# Side-chain replacements in a minibinder for a Sphingomonas protein

The binder covers a surface of helices and loops on a putative nucleic-acid-binding protein from Sphingomonas, where hydrophobic side chains mingle with charged ones. All structures and effects on binding described here come from computation, not experiment.

Target sequence, possibly a single domain: MRSVDTNVVLRLIVADDKAQVREVQTLLQNEVLHVSLTVLIEVEWVLRSAYGWRRERTAEVLTVLTDLDGLDVEEAAMVRWAAGRLAEGADFADMIHLVAARHMSGFVTFDRSLARGAGEDAPLPVETLGVS

Starting 80-residue binder: MKKKKKEEILEELINLSFEELLKVLKEFVSKVDKEDKEEIEELAEFLLDLAFEYTKEHGNNPETSIVVLIIWRLVPYLRR

Predicted complex (target, then binder):
Amino acid sequence: MRSVDTNVVLRLIVADDKAQVREVQTLLQNEVLHVSLTVLIEVEWVLRSAYGWRRERTAEVLTVLTDLDGLDVEEAAMVRWAAGRLAEGADFADMIHLVAARHMSGFVTFDRSLARGAGEDAPLPVETLGVS
Amino acid sequence: MKKKKKEEILEELINLSFEELLKVLKEFVSKVDKEDKEEIEELAEFLLDLAFEYTKEHGNNPETSIVVLIIWRLVPYLRR
């Protein structure tokens, strides 16, 4: 099983290079492809910033990726949770940071919006520091 | 004949609204013989052409990406 970069994942989502889409199709016919958490952060950023996608639609596509036969998405169930938070207004990269740290006893931040974005179903306790 | 019909069908499909296109694509996928690998392969290639032409006409956006994603639903049938 081989891991893939952001551009390989983008060929699954956008029709911008037909030859490359066919290359990815051939890969998926013959092997399972691994997608890491850090690649997903970049994919979301590209869709939001370079393509101007709205957060709700970006979250839908990220969720579809976690269910594709032939993709082994790192922490797929927690990525679906993070995509749901994105759709509700949370920052996706921040949610993925929580997913990556889920086995720790807690997560510490200065950002009240991160804690609010994580909500009640956060994968670990989140503490917001200070008033500054 | 099929090439001419294919091009005419593509032109009609790229002018549909997204909702109209989705109805047509769901019908294509539902009617394909899932045991006929040649028919599935032909449909997958048609969907690839459609995804690029639809994107060229309407831009890269979440709606057009769903056309691309439908192709990947056919890939499991090509493995078997």

The binder engages the target through helices 3 and 4 and their connecting loop. Each candidate makes replacements in the reference, the best design so far.

## S65M

Binder S65, in helix 4, rests against target I13 and W53. Does S65M favor or disfavor complex formation?

It strongly disfavors it, by prediction, and the starting design remains the reference. No reliable bound arrangement emerges, perhaps because methionine needs more room than this site offers.

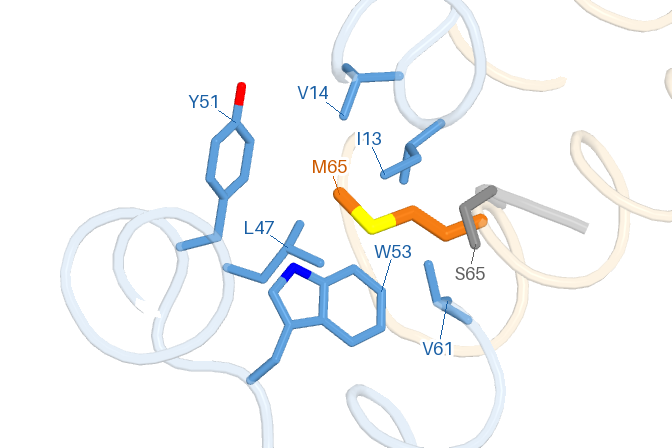
S65M near target I13 and W53, with the old side chain gray, the new one orange and target residues blue. Dashes in these pictures mark polar contacts in a single prediction; the discussion ignores those that don't recur across predictions.

## I66L

Binder I66, in helix 4, makes no lasting target contact. Does I66L strengthen, weaken or preserve binding?

It strengthens predicted binding and becomes the reference. Leucine reaches target V61 and V64, probably because branching farther from the backbone puts its methyl groups closer to this hydrophobic patch.

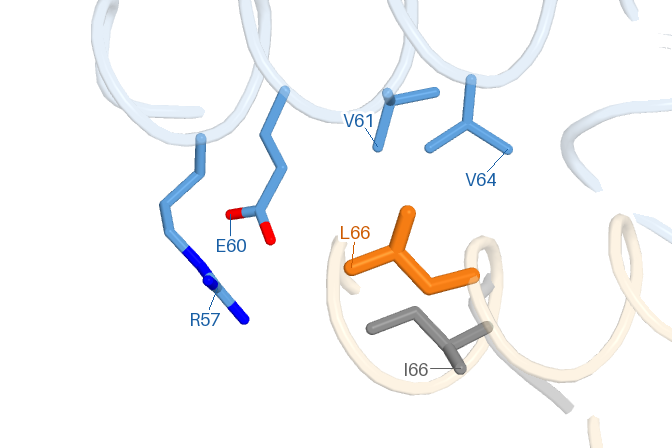
I66L near target V61 and V64.

## S65I and V68A

In helix 4, binder S65 touches target I13 and W53 and hydrogen-bonds to the I13 backbone, while binder V68 meets target A15. Do S65I and V68A cost any binding?

Yes, the predicted loss is large, and both are dropped. The binder has no dependable placement. Crowding at 65 would echo the methionine result, though shortening 68 may contribute.

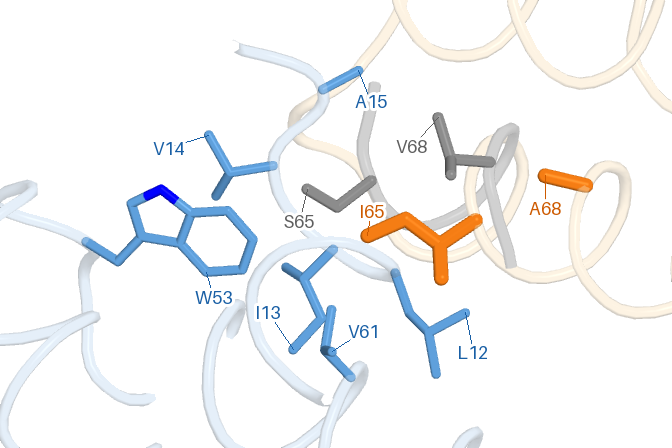
S65I and V68A near target I13, A15 and W53.

## L48I, A51I, T55S and L69Q

In binder helix 3, L48 contacts target K18, V21 and R22, A51 grazes target A15, and T55 meets target A15 and D16. Binder L69, in helix 4, touches target V64. Is this candidate a stronger binder?

No, it is predicted to be much weaker and is discarded. Binder I48 and I51 gain contact, but S55 largely withdraws. Binder Q69 hydrogen-bonds to the target V61 backbone, yet burying its amide among hydrophobic residues may be costly. No single replacement can be blamed.

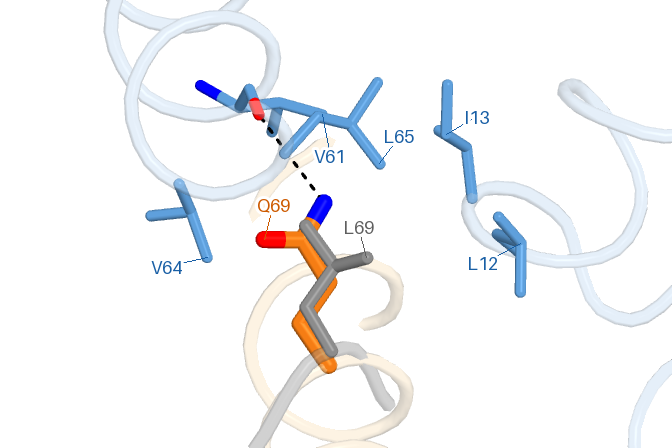
L69Q near target V61, V64 and L65.

## E63D

Binder E63, in helix 4, lies against target R57 and forms a salt bridge with it. Does E63D favor or disfavor the complex?

It favors the modelled complex and enters the reference. Aspartate keeps the salt bridge, and binder N60 gains a hydrogen bond to target D16. The shorter acid may hold the charge pair with less flexibility to lose.

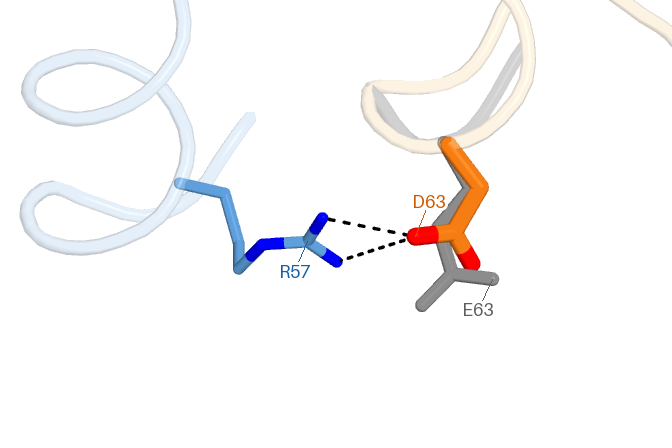
E63D beside target R57.

## N60P and S65G

Binder loop residue N60 touches target V14 and Y51 and hydrogen-bonds to target D16. Binder S65 still meets target I13 and W53. What is your estimate for N60P with S65G: stronger, weaker or unchanged binding?

Stronger, by the computed estimate, and both are kept. Proline retains the V14 and Y51 contacts, and glycine only brushes its neighbors. Both old hydrogen bonds go, but binder V68 and L69 gain target I13 and L12, respectively. A stiffer loop or a closer approach of helix 4 could be responsible.

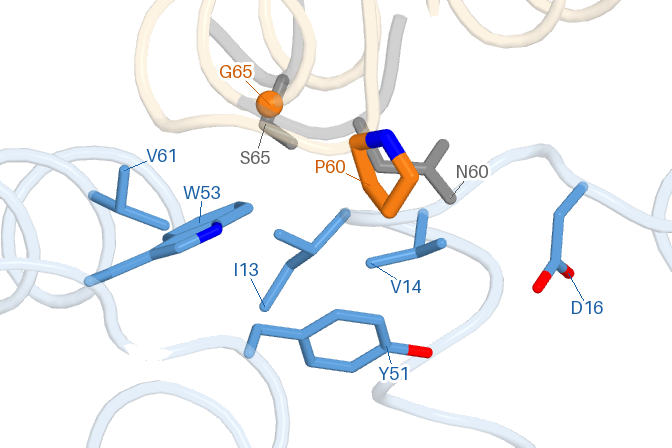
N60P and S65G near target I13, V14, Y51 and W53.

## L66V

Binder L66 contacts target E60, V61 and V64. Does L66V cost any binding?

Yes, predicted binding falls, so leucine stays. Valine loses target V64 and scarcely reaches the other two. Like isoleucine, it branches near the backbone, which seems to suit this site less well.

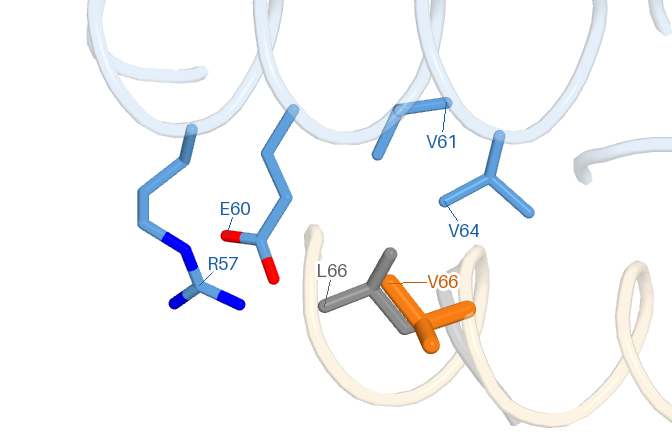
L66V near target E60, V61 and V64.

## L48W and P60A

Binder L48 now touches target Q25, and binder P60 meets target V14 and Y51. Does the L48W and P60A candidate bind more strongly?

No, it is expected to bind about as well, and the reference stands. Tryptophan contacts target V21 and hydrogen-bonds to target Q25. Alanine loses target V14 but makes a backbone hydrogen bond to target W53. Gains and losses may cancel.

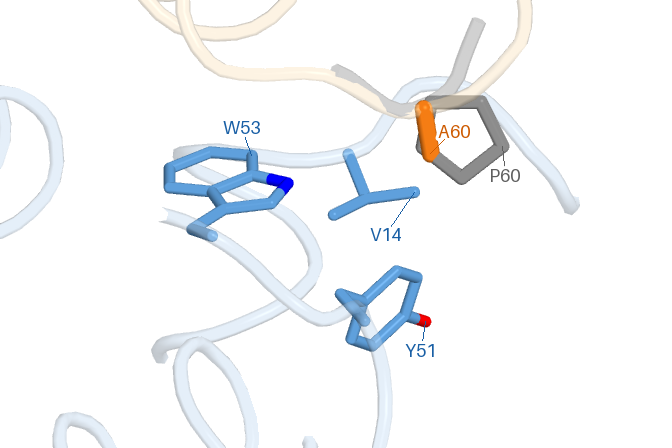
P60A near target V14, Y51 and W53.

## F52L and T55I

In helix 3, binder F52 lies across target D16, D17 and K18, and binder T55 touches target A15. Do F52L and T55I favor or disfavor the complex?

They disfavor it in the prediction, and neither is kept. Leucine trades target D17 for V21, while isoleucine adds target D16. Hydrophobic bulk beside that acid may be unwelcome, or leucine may fit less well than the ring.

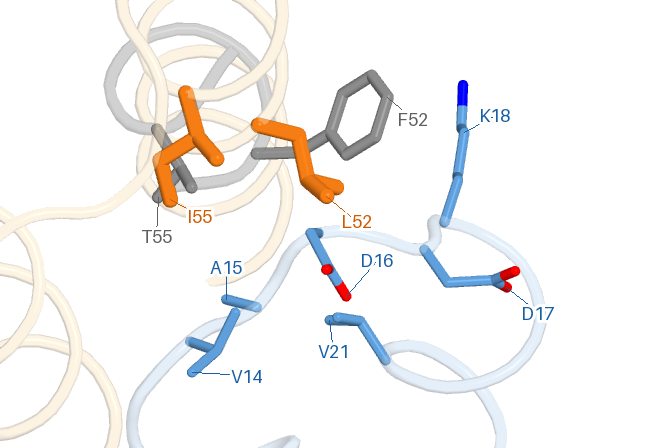
F52L and T55I near target A15, D16, D17 and K18.

## R79N

Binder R79, at the end of helix 4, only skims target Q25 and Q29. Would R79N strengthen, weaken or preserve binding?

It preserves predicted binding, leaving the reference unchanged. Asparagine makes no persistent contact, suggesting that arginine contributes little here.

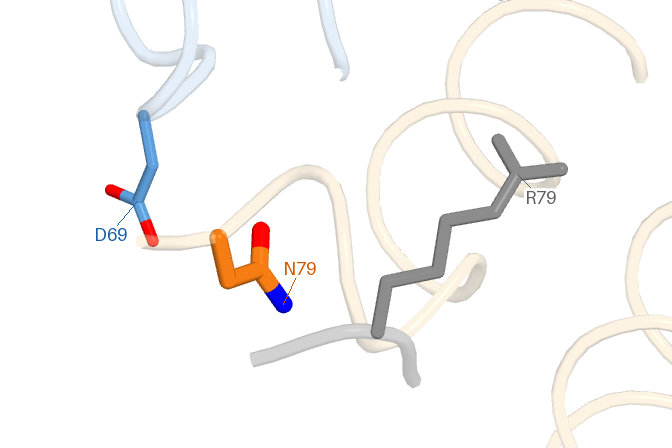
R79N with target D69, the old binder superimposed on the new pose.

## F52Y, N61T, T64S and P76H

Binder F52 covers target D16, D17 and K18. Binder loop residue N61 grazes target W53. In binder helix 4, T64 brushes target I13 and P76 has no regular partner. Do these replacements cost any binding?

No, predicted binding improves, and all four join the reference. Binder Y52, T61 and S64 keep much the same contacts, while H76 reaches target D69. Histidine might suit that acid, and removing proline could steady the helix, but the credit cannot be assigned.

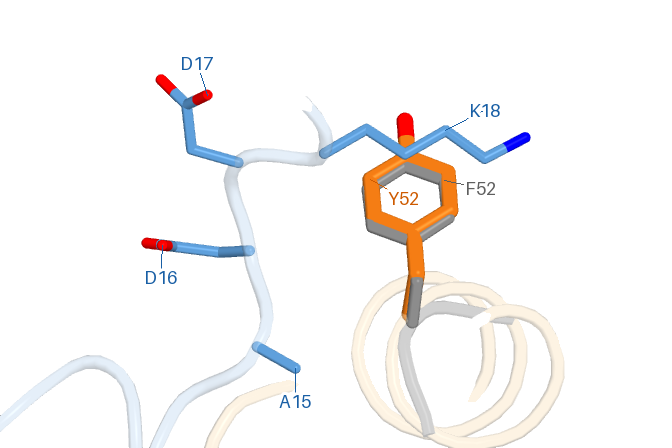
F52Y near target D16, D17 and K18.

## V68N

Binder V68 nestles against target I13 and A15. Is the V68N candidate a stronger binder?

No, it is predicted to be weaker, so valine stays. Asparagine hydrogen-bonds to the target I13 backbone but loses A15. The bond probably fails to repay the cost of stripping water from the amide.

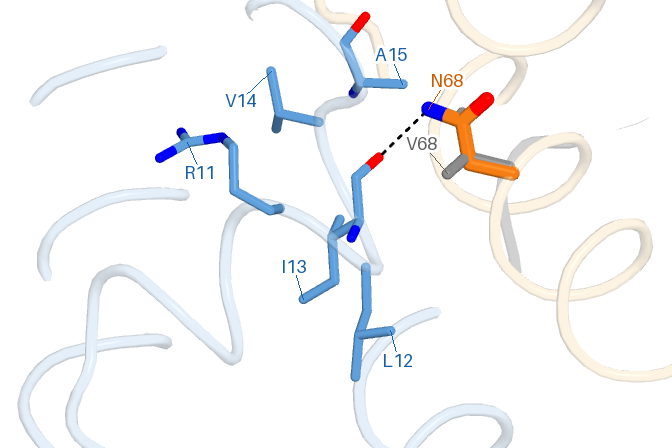
V68N near target I13 and A15.

## E45D

Binder E45, in helix 3, has no consistent target partner in the reference. Is complex formation favored or disfavored by E45D?

Neither, by prediction, and the reference holds. Aspartate makes a salt bridge and a backbone hydrogen bond with target R22. Competition from water may leave these with little net value.

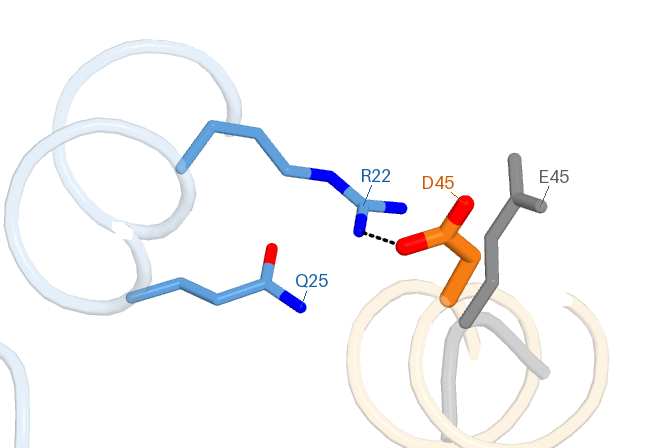
E45D near target R22 and Q25.

## Y52F

Binder Y52 spans target D16, D17 and K18. Do you expect Y52F to strengthen, weaken or preserve binding?

It preserves binding, by the computed estimate, and tyrosine stays. Phenylalanine makes the same contacts, so the hydroxyl seems dispensable and an unlikely source of the earlier four-replacement gain.

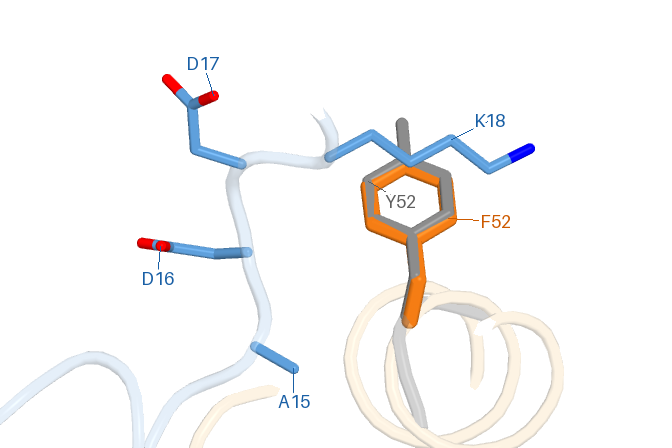
Y52F near target D16, D17 and K18.

## Y52M and L69I

Binder Y52 covers target D16 to K18, and binder L69 sits among target L12, I13, V64 and L65. Do Y52M and L69I cost any binding?

No, predicted binding holds, and the reference is unchanged. Methionine shifts to target A15, K18 and V21, while isoleucine keeps all but target L12. A ring at 52 therefore appears optional, and 69 accepts another hydrophobic shape in this pairing.

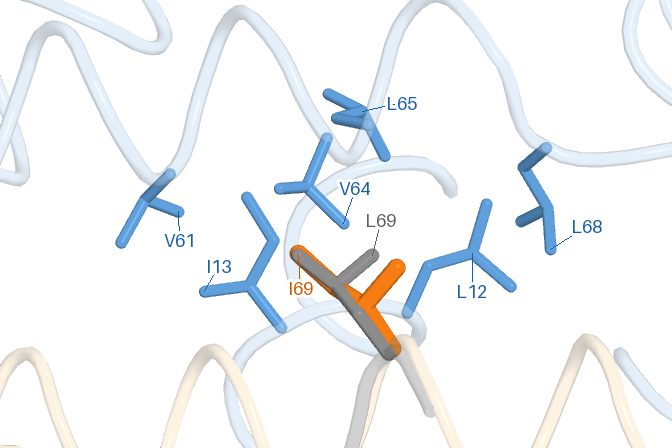
L69I near target L12, I13, V64 and L65.

## R73Y

Binder R73, in helix 4, lightly contacts target V64, D67, L68 and D69. Does R73Y make a stronger binder?

No, the modelled binding is weaker, and arginine stays. Tyrosine only skims target L68 and D69. Losing a positive charge near two target acids may matter even without a stable salt bridge.

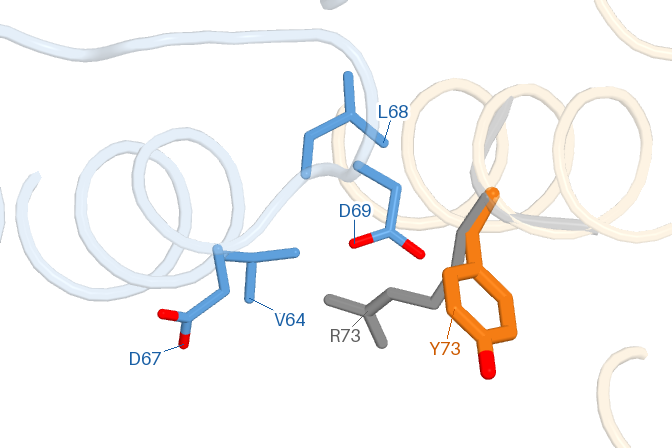
R73Y near target D67, L68 and D69.

## E41K, A51M, Y52F and P62S

In binder helix 3, E41 grazes target Q29, A51 grazes target A15, and Y52 covers target D16 to K18. Binder P62, at the start of helix 4, contacts target W53 and R57. Do these replacements favor or disfavor the complex?

They strongly disfavor the predicted complex and are dropped. The new residues keep similar contacts, which leaves the size of the loss unexplained, although binder T55 and L66 lose target A15 and V64, respectively. Y52F is neutral alone, so suspicion falls on the other three.

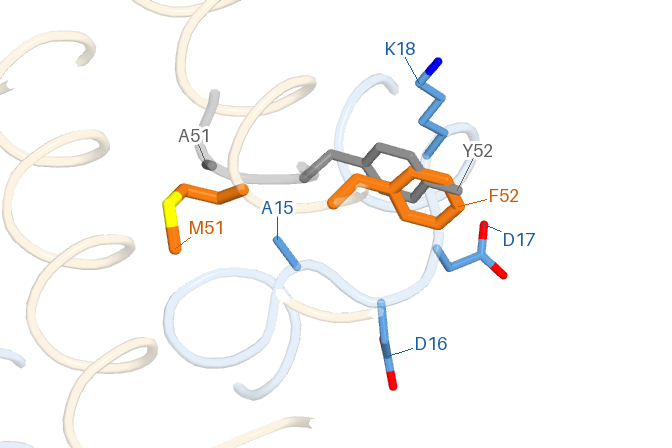
Y52F and A51M near target A15, D16, D17 and K18.

## The best design and what the target wants

The best design carries F52Y, N60P, N61T, E63D, T64S, S65G, I66L and P76H. It is predicted to bind far better than the start, with a confidently modelled interface.

Its sequence: MKKKKKEEILEELINLSFEELLKVLKEFVSKVDKEDKEEIEELAEFLLDLAYEYTKEHGPTPDSGLVVLIIWRLVHYLRR

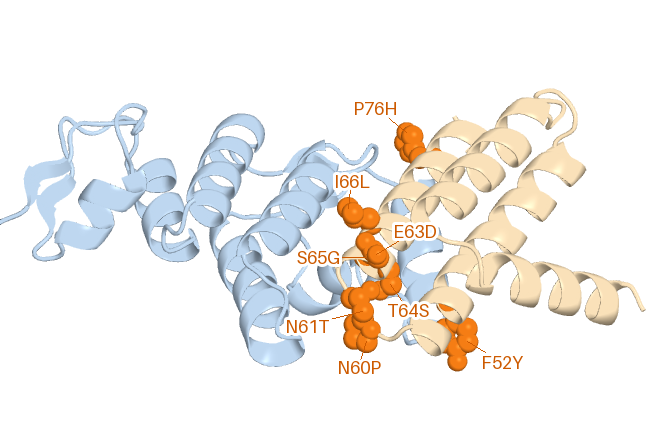
The final complex, with the target pale blue, the binder pale orange and side chains that differ from the start as orange spheres.

The predictions favor a hydrophobic face on binder helix 4: leucine at 66 against target V61 and V64, valine at 68 against target I13 and A15, and leucine or isoleucine at 69. Binder W72, never replaced, touches a broad patch including target L12, V21, L28 and L68. Binder position 65 does best when very small.

Around this core, the predictions favor aspartate at binder 63 for target R57 and arginine over tyrosine at binder 73. The best design sets binder P60 and P62 against target Y51 and W53, and H76 beside target D69, though their individual contributions are unresolved. In helix 3, binder L48 and T55 flank position 52, where tyrosine and phenylalanine serve equally and methionine appears tolerated. Binder positions 45 and 79 matter little in the replacements tried.

The predictions argue against bulk at binder 65, valine or isoleucine at 66, and an amide at 68 or possibly 69. Across the hydrophobic face, a snug nonpolar fit appears to count for more than an added hydrogen bond.